# Side-chain swaps in a minibinder against methylmalonyl-CoA epimerase

This site on methylmalonyl-CoA epimerase from Chloroflexota places hydrophobic side chains and a glycine-rich stretch among several arginines. A binder must cover the nonpolar surface while accommodating charged groups that are costly to remove from water. All structures here are predicted, and changes in binding are computed from them rather than measured.

Target sequence: MSADPQASPCKARHINHVCIAVKDIEETLAFYRNVFGTGEAEVEDIEDQAVRAALVRVGGSQLEFIEPTDPEGGVARFIERRGEGVHHICFEVENLQERLDALADSGVQLIDAAPREGLSGMIGFIHPRATRGVLIELVDADTARR

Starting binder, 64 residues: ETAREALERYLGLVDSGDFIYAYLDFDEEIENNPDLTEEEKREIMEEFKARYAAILERRARERR

Structure prediction before any mutation:
């Protein structure tokens, strides 16, 4: 492995967000505001992904809270199997397609071989087997929602 | 539920917009299936991945 940062197949520019799956987004937002002093956040209904979501800025990054609206949907299944908690971490990267190609060439298992639209912008996921169990989202920095 | 039946069920979830969660749940179910050989696991996952990508591509075209 090279110690040269320019040799990395997918240099992370910034943590765009940490996504947290919860049962009750309003209760959660209130807890974080009261305990950690986070600011106000608007809850959005994201119908085509069956979640209610809110972004909470914390310093130079953000927390993304998601609450399932479909009890048979993926977020509900996640909570049923794993409980409430961190779902994924999203890194901002430049030139997402090129980064995905480089990751695949270096033997990193991907879920997405090409960028697709997601809540945070144009995204792709690395399979958690490649990252010691952490689901990693990559978002193209030029499209990233902040 | 057979592996083939699970494939179609999870692809139905993908088609309804449940992308990453359906992918990971199916992948885990197949990997942990004691009734499948390693070759059978690879074959069904290969089919799933191909149909997953096709669904995402189709939905992206429809949103344009």
């Amino acid at each position: 492995m090279s110690a040269d940062p320019q040799a990395s197949p997918c240099k992370a520019r910034h943590i765009n967000h940490v996504c947290i799956a919860v049962k009750d987004i309003e209760e959660t937002l209130a807890f974080y505001r009261n305990v950690f002093g986070t600011g106000e956040a608007e809850v959005e209904d994201i119908e085509d992904q069956a979640v209610r979501a809110a972004l909470v800025r914390v310093g130079g990054s953000q927390l993304e809270f998601i609450e399932p609206t479909d009890p048979e949907g993926g977020v509900a299944r996640f909570i049923e199997r794993r409980g409430e908690g961190v779902h994924h971490i999203c890194f901002e990267v430049e030139n997402l397609q090129e980064r995905l190609d480089a990751l695949a060439d270096s033997g990193v298992q991907l879920i997405d071989a090409a960028p697709r639209e997601g809540l945070s912008g144009m995204i792709g996921f690395i399979h958690p087997r490649a990252t010691r169990g952490v689901l990693i989202e990559l978002v193209d920095a030029d499209t990233a929602r902040r | 539920e057979t592996a083939r039946e699970a494939l179609e069920r999870y692809l139905g979830l993908v088609d309804s917009g449940d992308f990453i969660y359906a992918y990971l749940d199916f992948d885990e179910e197949i990997e942990n299936n004691p009734d499948l050989t390693e070759e059978e696991k690879r074959e069904i996952m290969e089919e799933f991945k191909a149909r997953y990508a096709a669904i995402l591509e189709r939905r992206a075209r429809e949103r344009r």

The binder's second helix supplies most of the starting interface, with I20, Y21, Y23 and L24 lying against the target and acidic residues pairing with target arginines. Each step is built on and compared with the parent, meaning the best design so far.

## Step 1: I20->R, D25->E, E28->T

Together, I20->R, D25->E and E28->T in helix 2 are predicted to destabilize the complex severely. In the parent, I20 rests on target I111, F125 and L135, D25 pairs with target R77 and R81, and E28 with target R82. The variant cannot be placed reliably. A charge forced onto hydrophobic surface is a plausible cause, but no swap is tested alone.

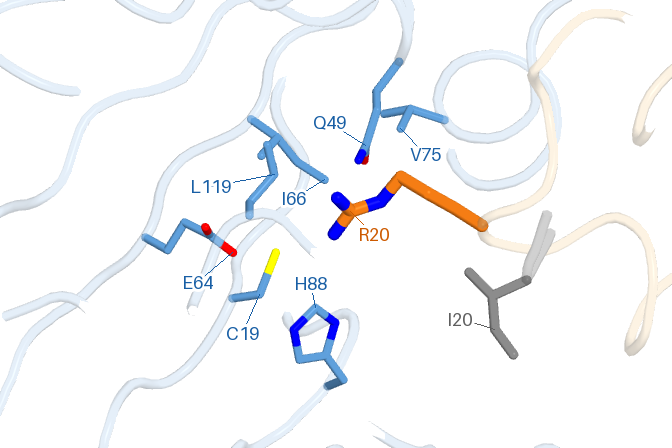
I20->R laid onto the parent's pose near target Q49, E64, I66 and V75, with the old side chain gray, the new one orange and target residues blue. Throughout, dashed lines are the polar contacts of just the one model drawn; only those that persist from model to model count as bonds in the text.

## Step 2: L13->A

L13->A in helix 1 leaves predicted binding about the same. Leucine only grazes target R77 and alanine makes no lasting contact, so there appears to be little to lose. The parent is kept.

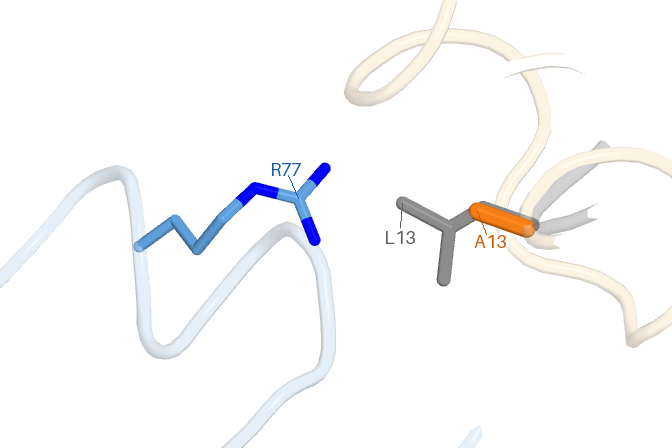
L13->A beside target R77.

## Step 3: D18->A, A22->Q, E31->V

Combining D18->A, A22->Q and E31->V has little effect on predicted stability. Loop residue D18 gives up a hydrogen bond to the target G74 backbone and a salt bridge with target R77, and alanine sits against target G73. Binder positions 22 and 31 remain marginal. Binder D25 also loses target R77, while binder Y21 trades target G74 and V75 for R82, L135 and a hydrogen bond to the H87 backbone. These gains may offset the losses. No swap is retained.

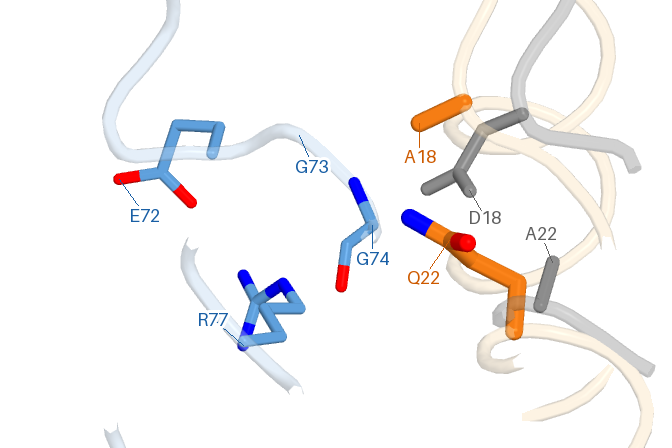
D18->A and A22->Q with target E72, G73, G74 and R77.

## Step 4: I20->T

I20->T is predicted to improve binding. Threonine lets go of target I111 but stays against F125 and L135, and forms a hydrogen bond with target R116. Elsewhere, binder L24 reaches target H127 and binder Y52 hydrogen-bonds to target D112. Branched like isoleucine but smaller and bearing a hydroxyl, threonine probably suits this border between nonpolar and charged surface. The variant becomes the parent.

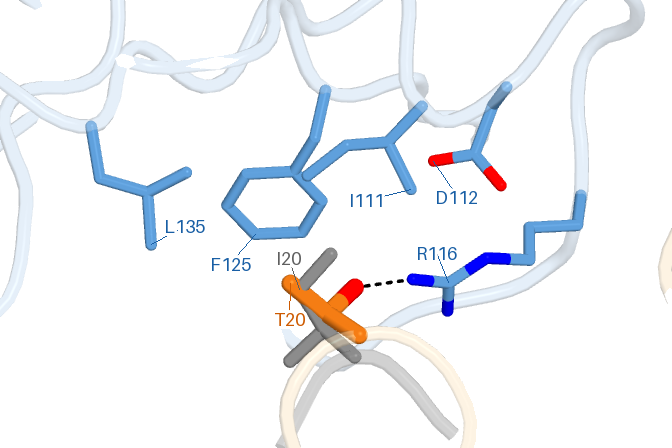
I20->T among target I111, R116, F125 and L135.

## Step 5: Y21->M

Y21->M is predicted to stabilize the complex greatly. In the parent, this helix 2 tyrosine touches target G74, V75 and H87, whereas methionine touches G74, F78 and H87. A slender, flexible side chain may fit between the glycine and the target's rings more easily than a rigid phenol. M21 is carried forward with T20.

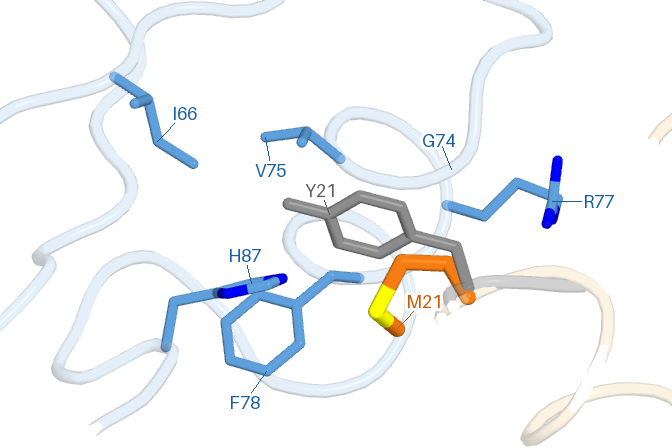
Y21->M with target G74, V75, F78 and H87.

## Step 6: F19->Y

Predicted binding is essentially unchanged by F19->Y. Either ring, near the beginning of helix 2, lies against target R116, and the added hydroxyl finds no new partner. F19 stays.

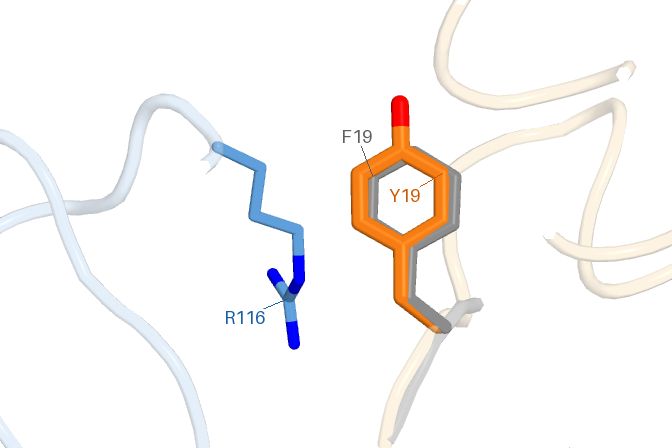
F19->Y beside target R116.

## Step 7: T20->L, L24->Y, D25->Q

The set T20->L, L24->Y and D25->Q is predicted to impair binding severely. No dependable pose emerges, so the new contacts are unknown. The swaps remove the hydroxyl that engages target R116, enlarge the residue seated on target I111, H127, P128 and L135, and neutralize the partner of target R77 and R81. Any of these could contribute, and the parent stands.

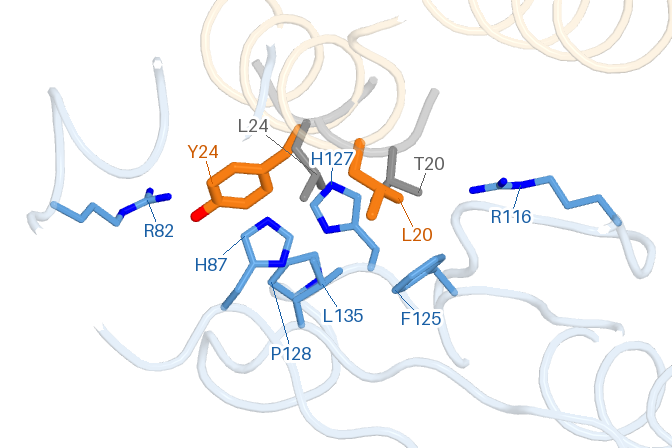
T20->L and L24->Y with target R116, F125, H127, P128 and L135.

## Step 8: L13->K

With L13->K, the complex is predicted to be about as stable as before. Lysine replaces a glancing contact with a positive charge near target R77. Repulsion might be expected, but at the rim of the interface water may screen it. The swap is not adopted in this step.

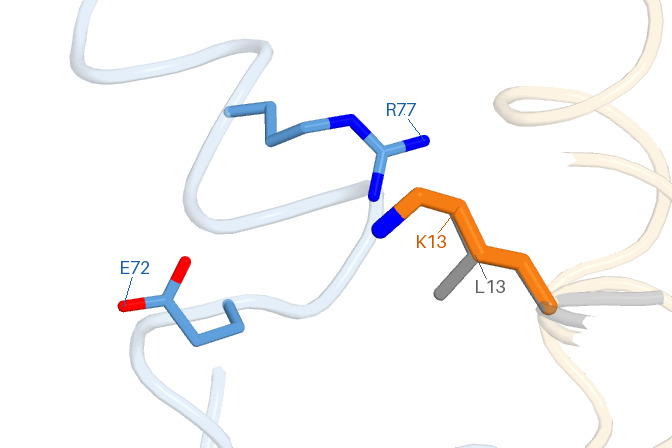
L13->K near target E72 and R77.

## Step 9: T20->D

T20->D is predicted to destabilize the complex sharply. Aspartate keeps contact with target F125 but loses L135 and the hydrogen bond to R116, and no salt bridge takes its place. The likely cost is a carboxylate partly stripped of water against nonpolar surface. T20 remains.

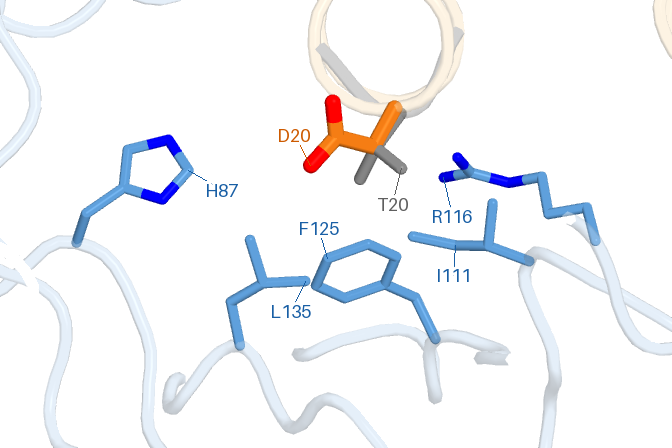
T20->D among target I111, R116, F125 and L135.

## Step 10: M21->F

M21->F is predicted to impair binding. Phenylalanine preserves the contacts with target G74, F78 and H87 and adds V75, while binder D25 gains packing against target R81. The contacts alone do not explain the loss. Since tyrosine also trails methionine, a rigid ring may fit less comfortably here, and M21 is kept.

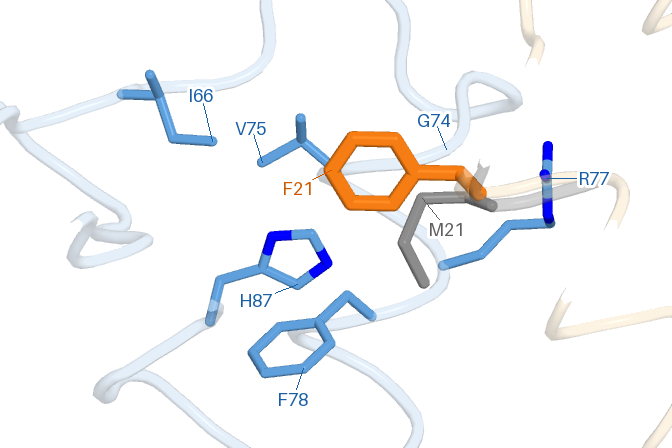
M21->F with target G74, V75, F78 and H87.

## Step 11: D25->M

A less stable complex is predicted for D25->M. Methionine lies along target R77 and F78, but the aspartate's salt bridges to R77 and R81 disappear. On this positively charged target helix, nonpolar contact seems an inadequate substitute for charge pairing. The parent keeps D25.

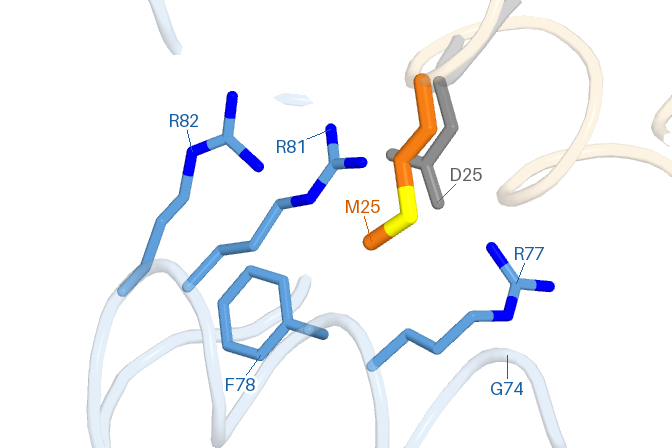
D25->M facing target R77, F78 and R81.

## Step 12: L24->R

L24->R is predicted to impair binding greatly. Leucine covers target I111, H127, P128 and L135, whereas arginine retains only P128 and brings its charge close to target R82. Lost hydrophobic packing and repulsion probably both contribute, outweighing new packing of binder D27 against target H127. The swap is dropped.

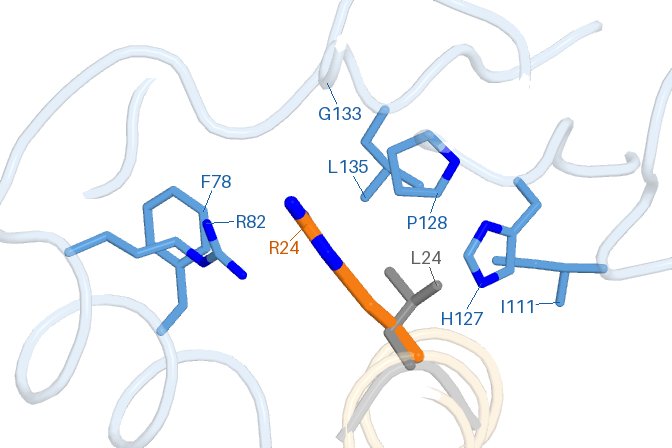
L24->R among target R82, I111, H127, P128 and L135.

## Step 13: E28->Q, L56->F, R59->N

Strong destabilization is predicted for E28->Q, L56->F and R59->N together. Binder position 28 loses a faint contact with target R81, and position 59 has no persistent partner before or after. In helix 3, F56 keeps target R116 and adds A114. However, binder M21 loses target H87 and binder Y52 loses target I111. The larger ring may shift the binder, although the other swaps could also be responsible. None is retained.

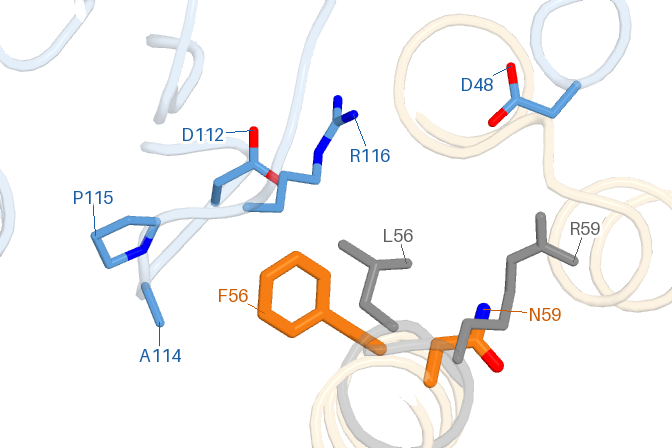
L56->F and R59->N with target D112, A114, P115 and R116.

## Step 14: M21->D, L24->Y, L56->F

M21->D, L24->Y and L56->F are jointly predicted to impair binding by a wide margin. D21 still touches target G74 and hydrogen-bonds to H87, but leaves F78. Y24 holds target H127 and P128 while losing I111 and L135. F56 meets target P115 as well as R116, and binder Y52 again loses target I111. Uncovering this hydrophobic surface is a likely cause, though each swap's share is unknown. The parent is unchanged.

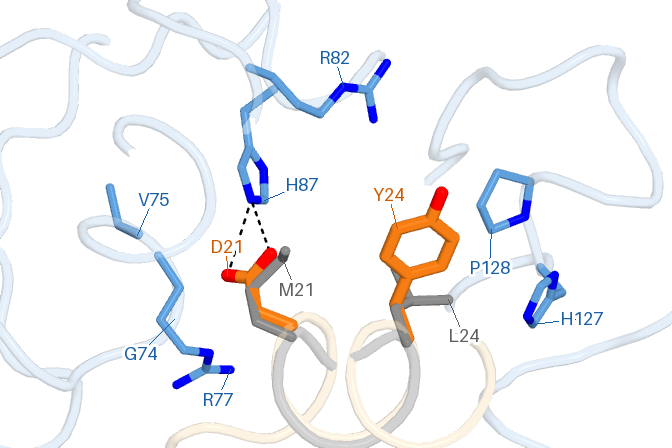
M21->D and L24->Y with target G74, H87, H127 and P128.

## Step 15: Y23->F, D27->E, Y52->R

Y23->F, D27->E and Y52->R together make no appreciable difference to predicted binding. F23 rests on target I111 as tyrosine does. E27 preserves the hydrogen bond to target H127 and the salt bridge with R129, and adds packing against H127. R52 replaces a hydrogen bond to target D112 with a salt bridge but gives up I111, and binder L56 loses target R116. Largely conserved chemistry may explain the even result. The parent is kept.

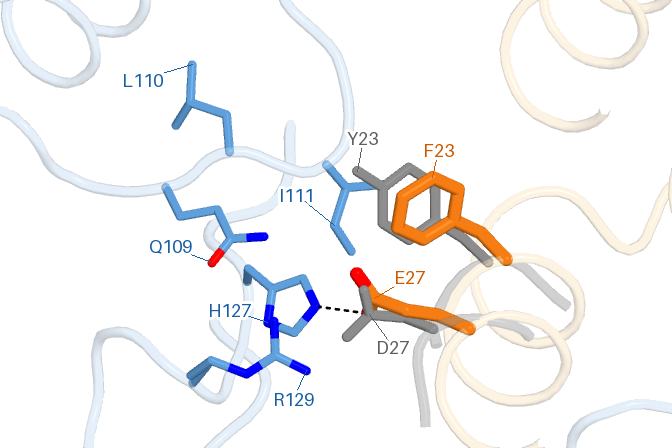
D27->E and Y23->F with target I111, H127 and R129.

## Step 16: T20->I, Y23->F, K49->I

The combination of T20->I, Y23->F and K49->I is predicted to destabilize the complex. I20 regains target I111 but forfeits the hydrogen bond to R116. F23 keeps its contact, binder position 49 has no steady partner, and binder R63 gains a salt bridge with target D48. The result agrees with the preference for threonine in step 4, though the other swaps may contribute. None goes forward.

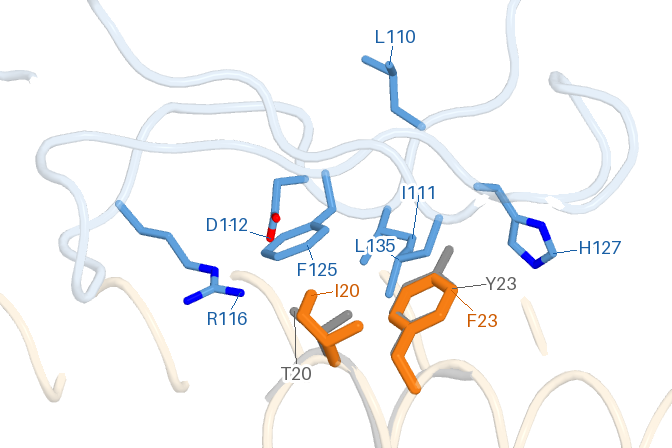
T20->I and Y23->F among target I111, R116, F125 and L135.

## Step 17: L13->K, S16->K, L56->I

Together, L13->K, S16->K and L56->I are predicted to improve binding. K13 lies against target R77 despite their like charges. K16, also in helix 1, just reaches target D48, where serine makes no lasting contact. I56 touches target R116 as leucine does. Because L13->K alone is neutral, the gain may involve weak attraction to target D48, a better fit at position 56, or the combination; the contacts do not settle it. This variant becomes the parent.

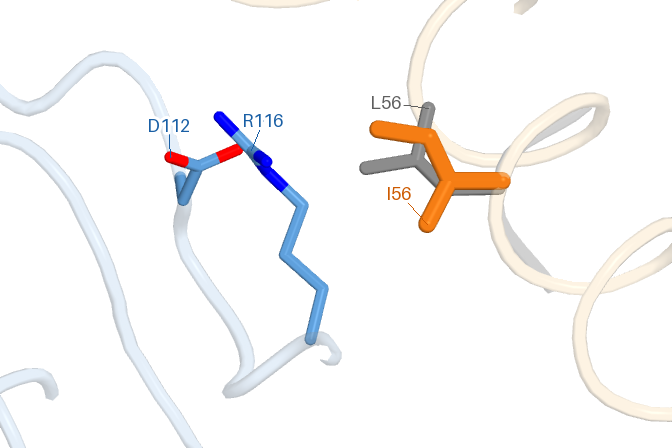
L56->I beside target D112 and R116.

## Step 18: D18->L

D18->L is predicted to destabilize the complex severely. Leucine loses the hydrogen bond to the target G74 backbone and the salt bridge with R77, and merely brushes target Q49 and A50. Binder K13 also loses its packing on target R77, and binder M21 loses target F78 and H87. Alanine is tolerated in step 3, albeit with other swaps and another parent, so leucine's bulk and the disturbance around M21 may matter beyond the missing charge. D18 stays.

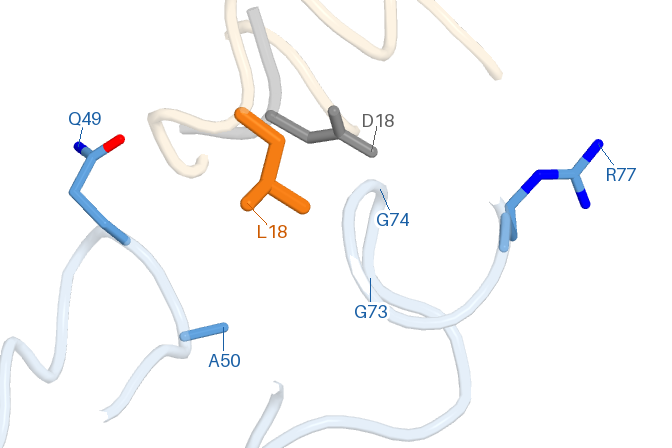
D18->L with target Q49, A50, G74 and R77.

## The design with L13->K, S16->K, I20->T, Y21->M and L56->I

The best design is the variant from step 17. It is predicted to bind far better than the start, and its interface is modelled with confidence.

Final sequence: ETAREALERYLGKVDKGDFTMAYLDFDEEIENNPDLTEEEKREIMEEFKARYAAIIERRARERR

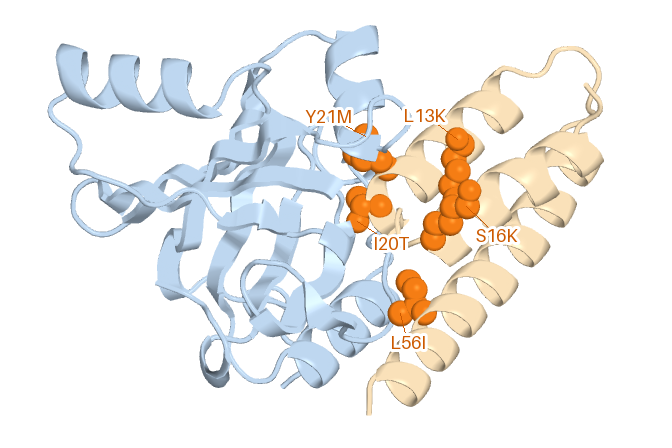
The whole final complex, with the target pale blue, the binder pale orange and side chains that differ from the start as orange spheres.

## What the predictions favor

Binder positions 20, 21 and 24 carry the center of the interface. The predictions favor a small, neutral hydrogen-bonding residue, threonine, at 20, between target R116, F125 and L135. At 21 they favor flexible methionine over aromatic rings, against target G74, F78 and H87. At 24 they favor leucine, spanning target I111, H127, P128 and L135.

Around this center, the favored design presents acids to target arginines: D18 to R77 and the G74 backbone, D25 to R77 and R81, and D27 to R129 and the neighboring H127. Binder F19 and I56 flank target R116, while binder Y23 and Y52 cover target I111. Position 13 is permissive, and conservative swaps appear tolerated at 19, 23 and 27, the latter two tested only in combinations.

The predictions disfavor aspartate at 20, arginine at 24, and large nonpolar replacements for the acids at 18 and 25. Tyrosine at 24 and phenylalanine at 56 also warrant caution, although their poor predicted outcomes always involve other swaps.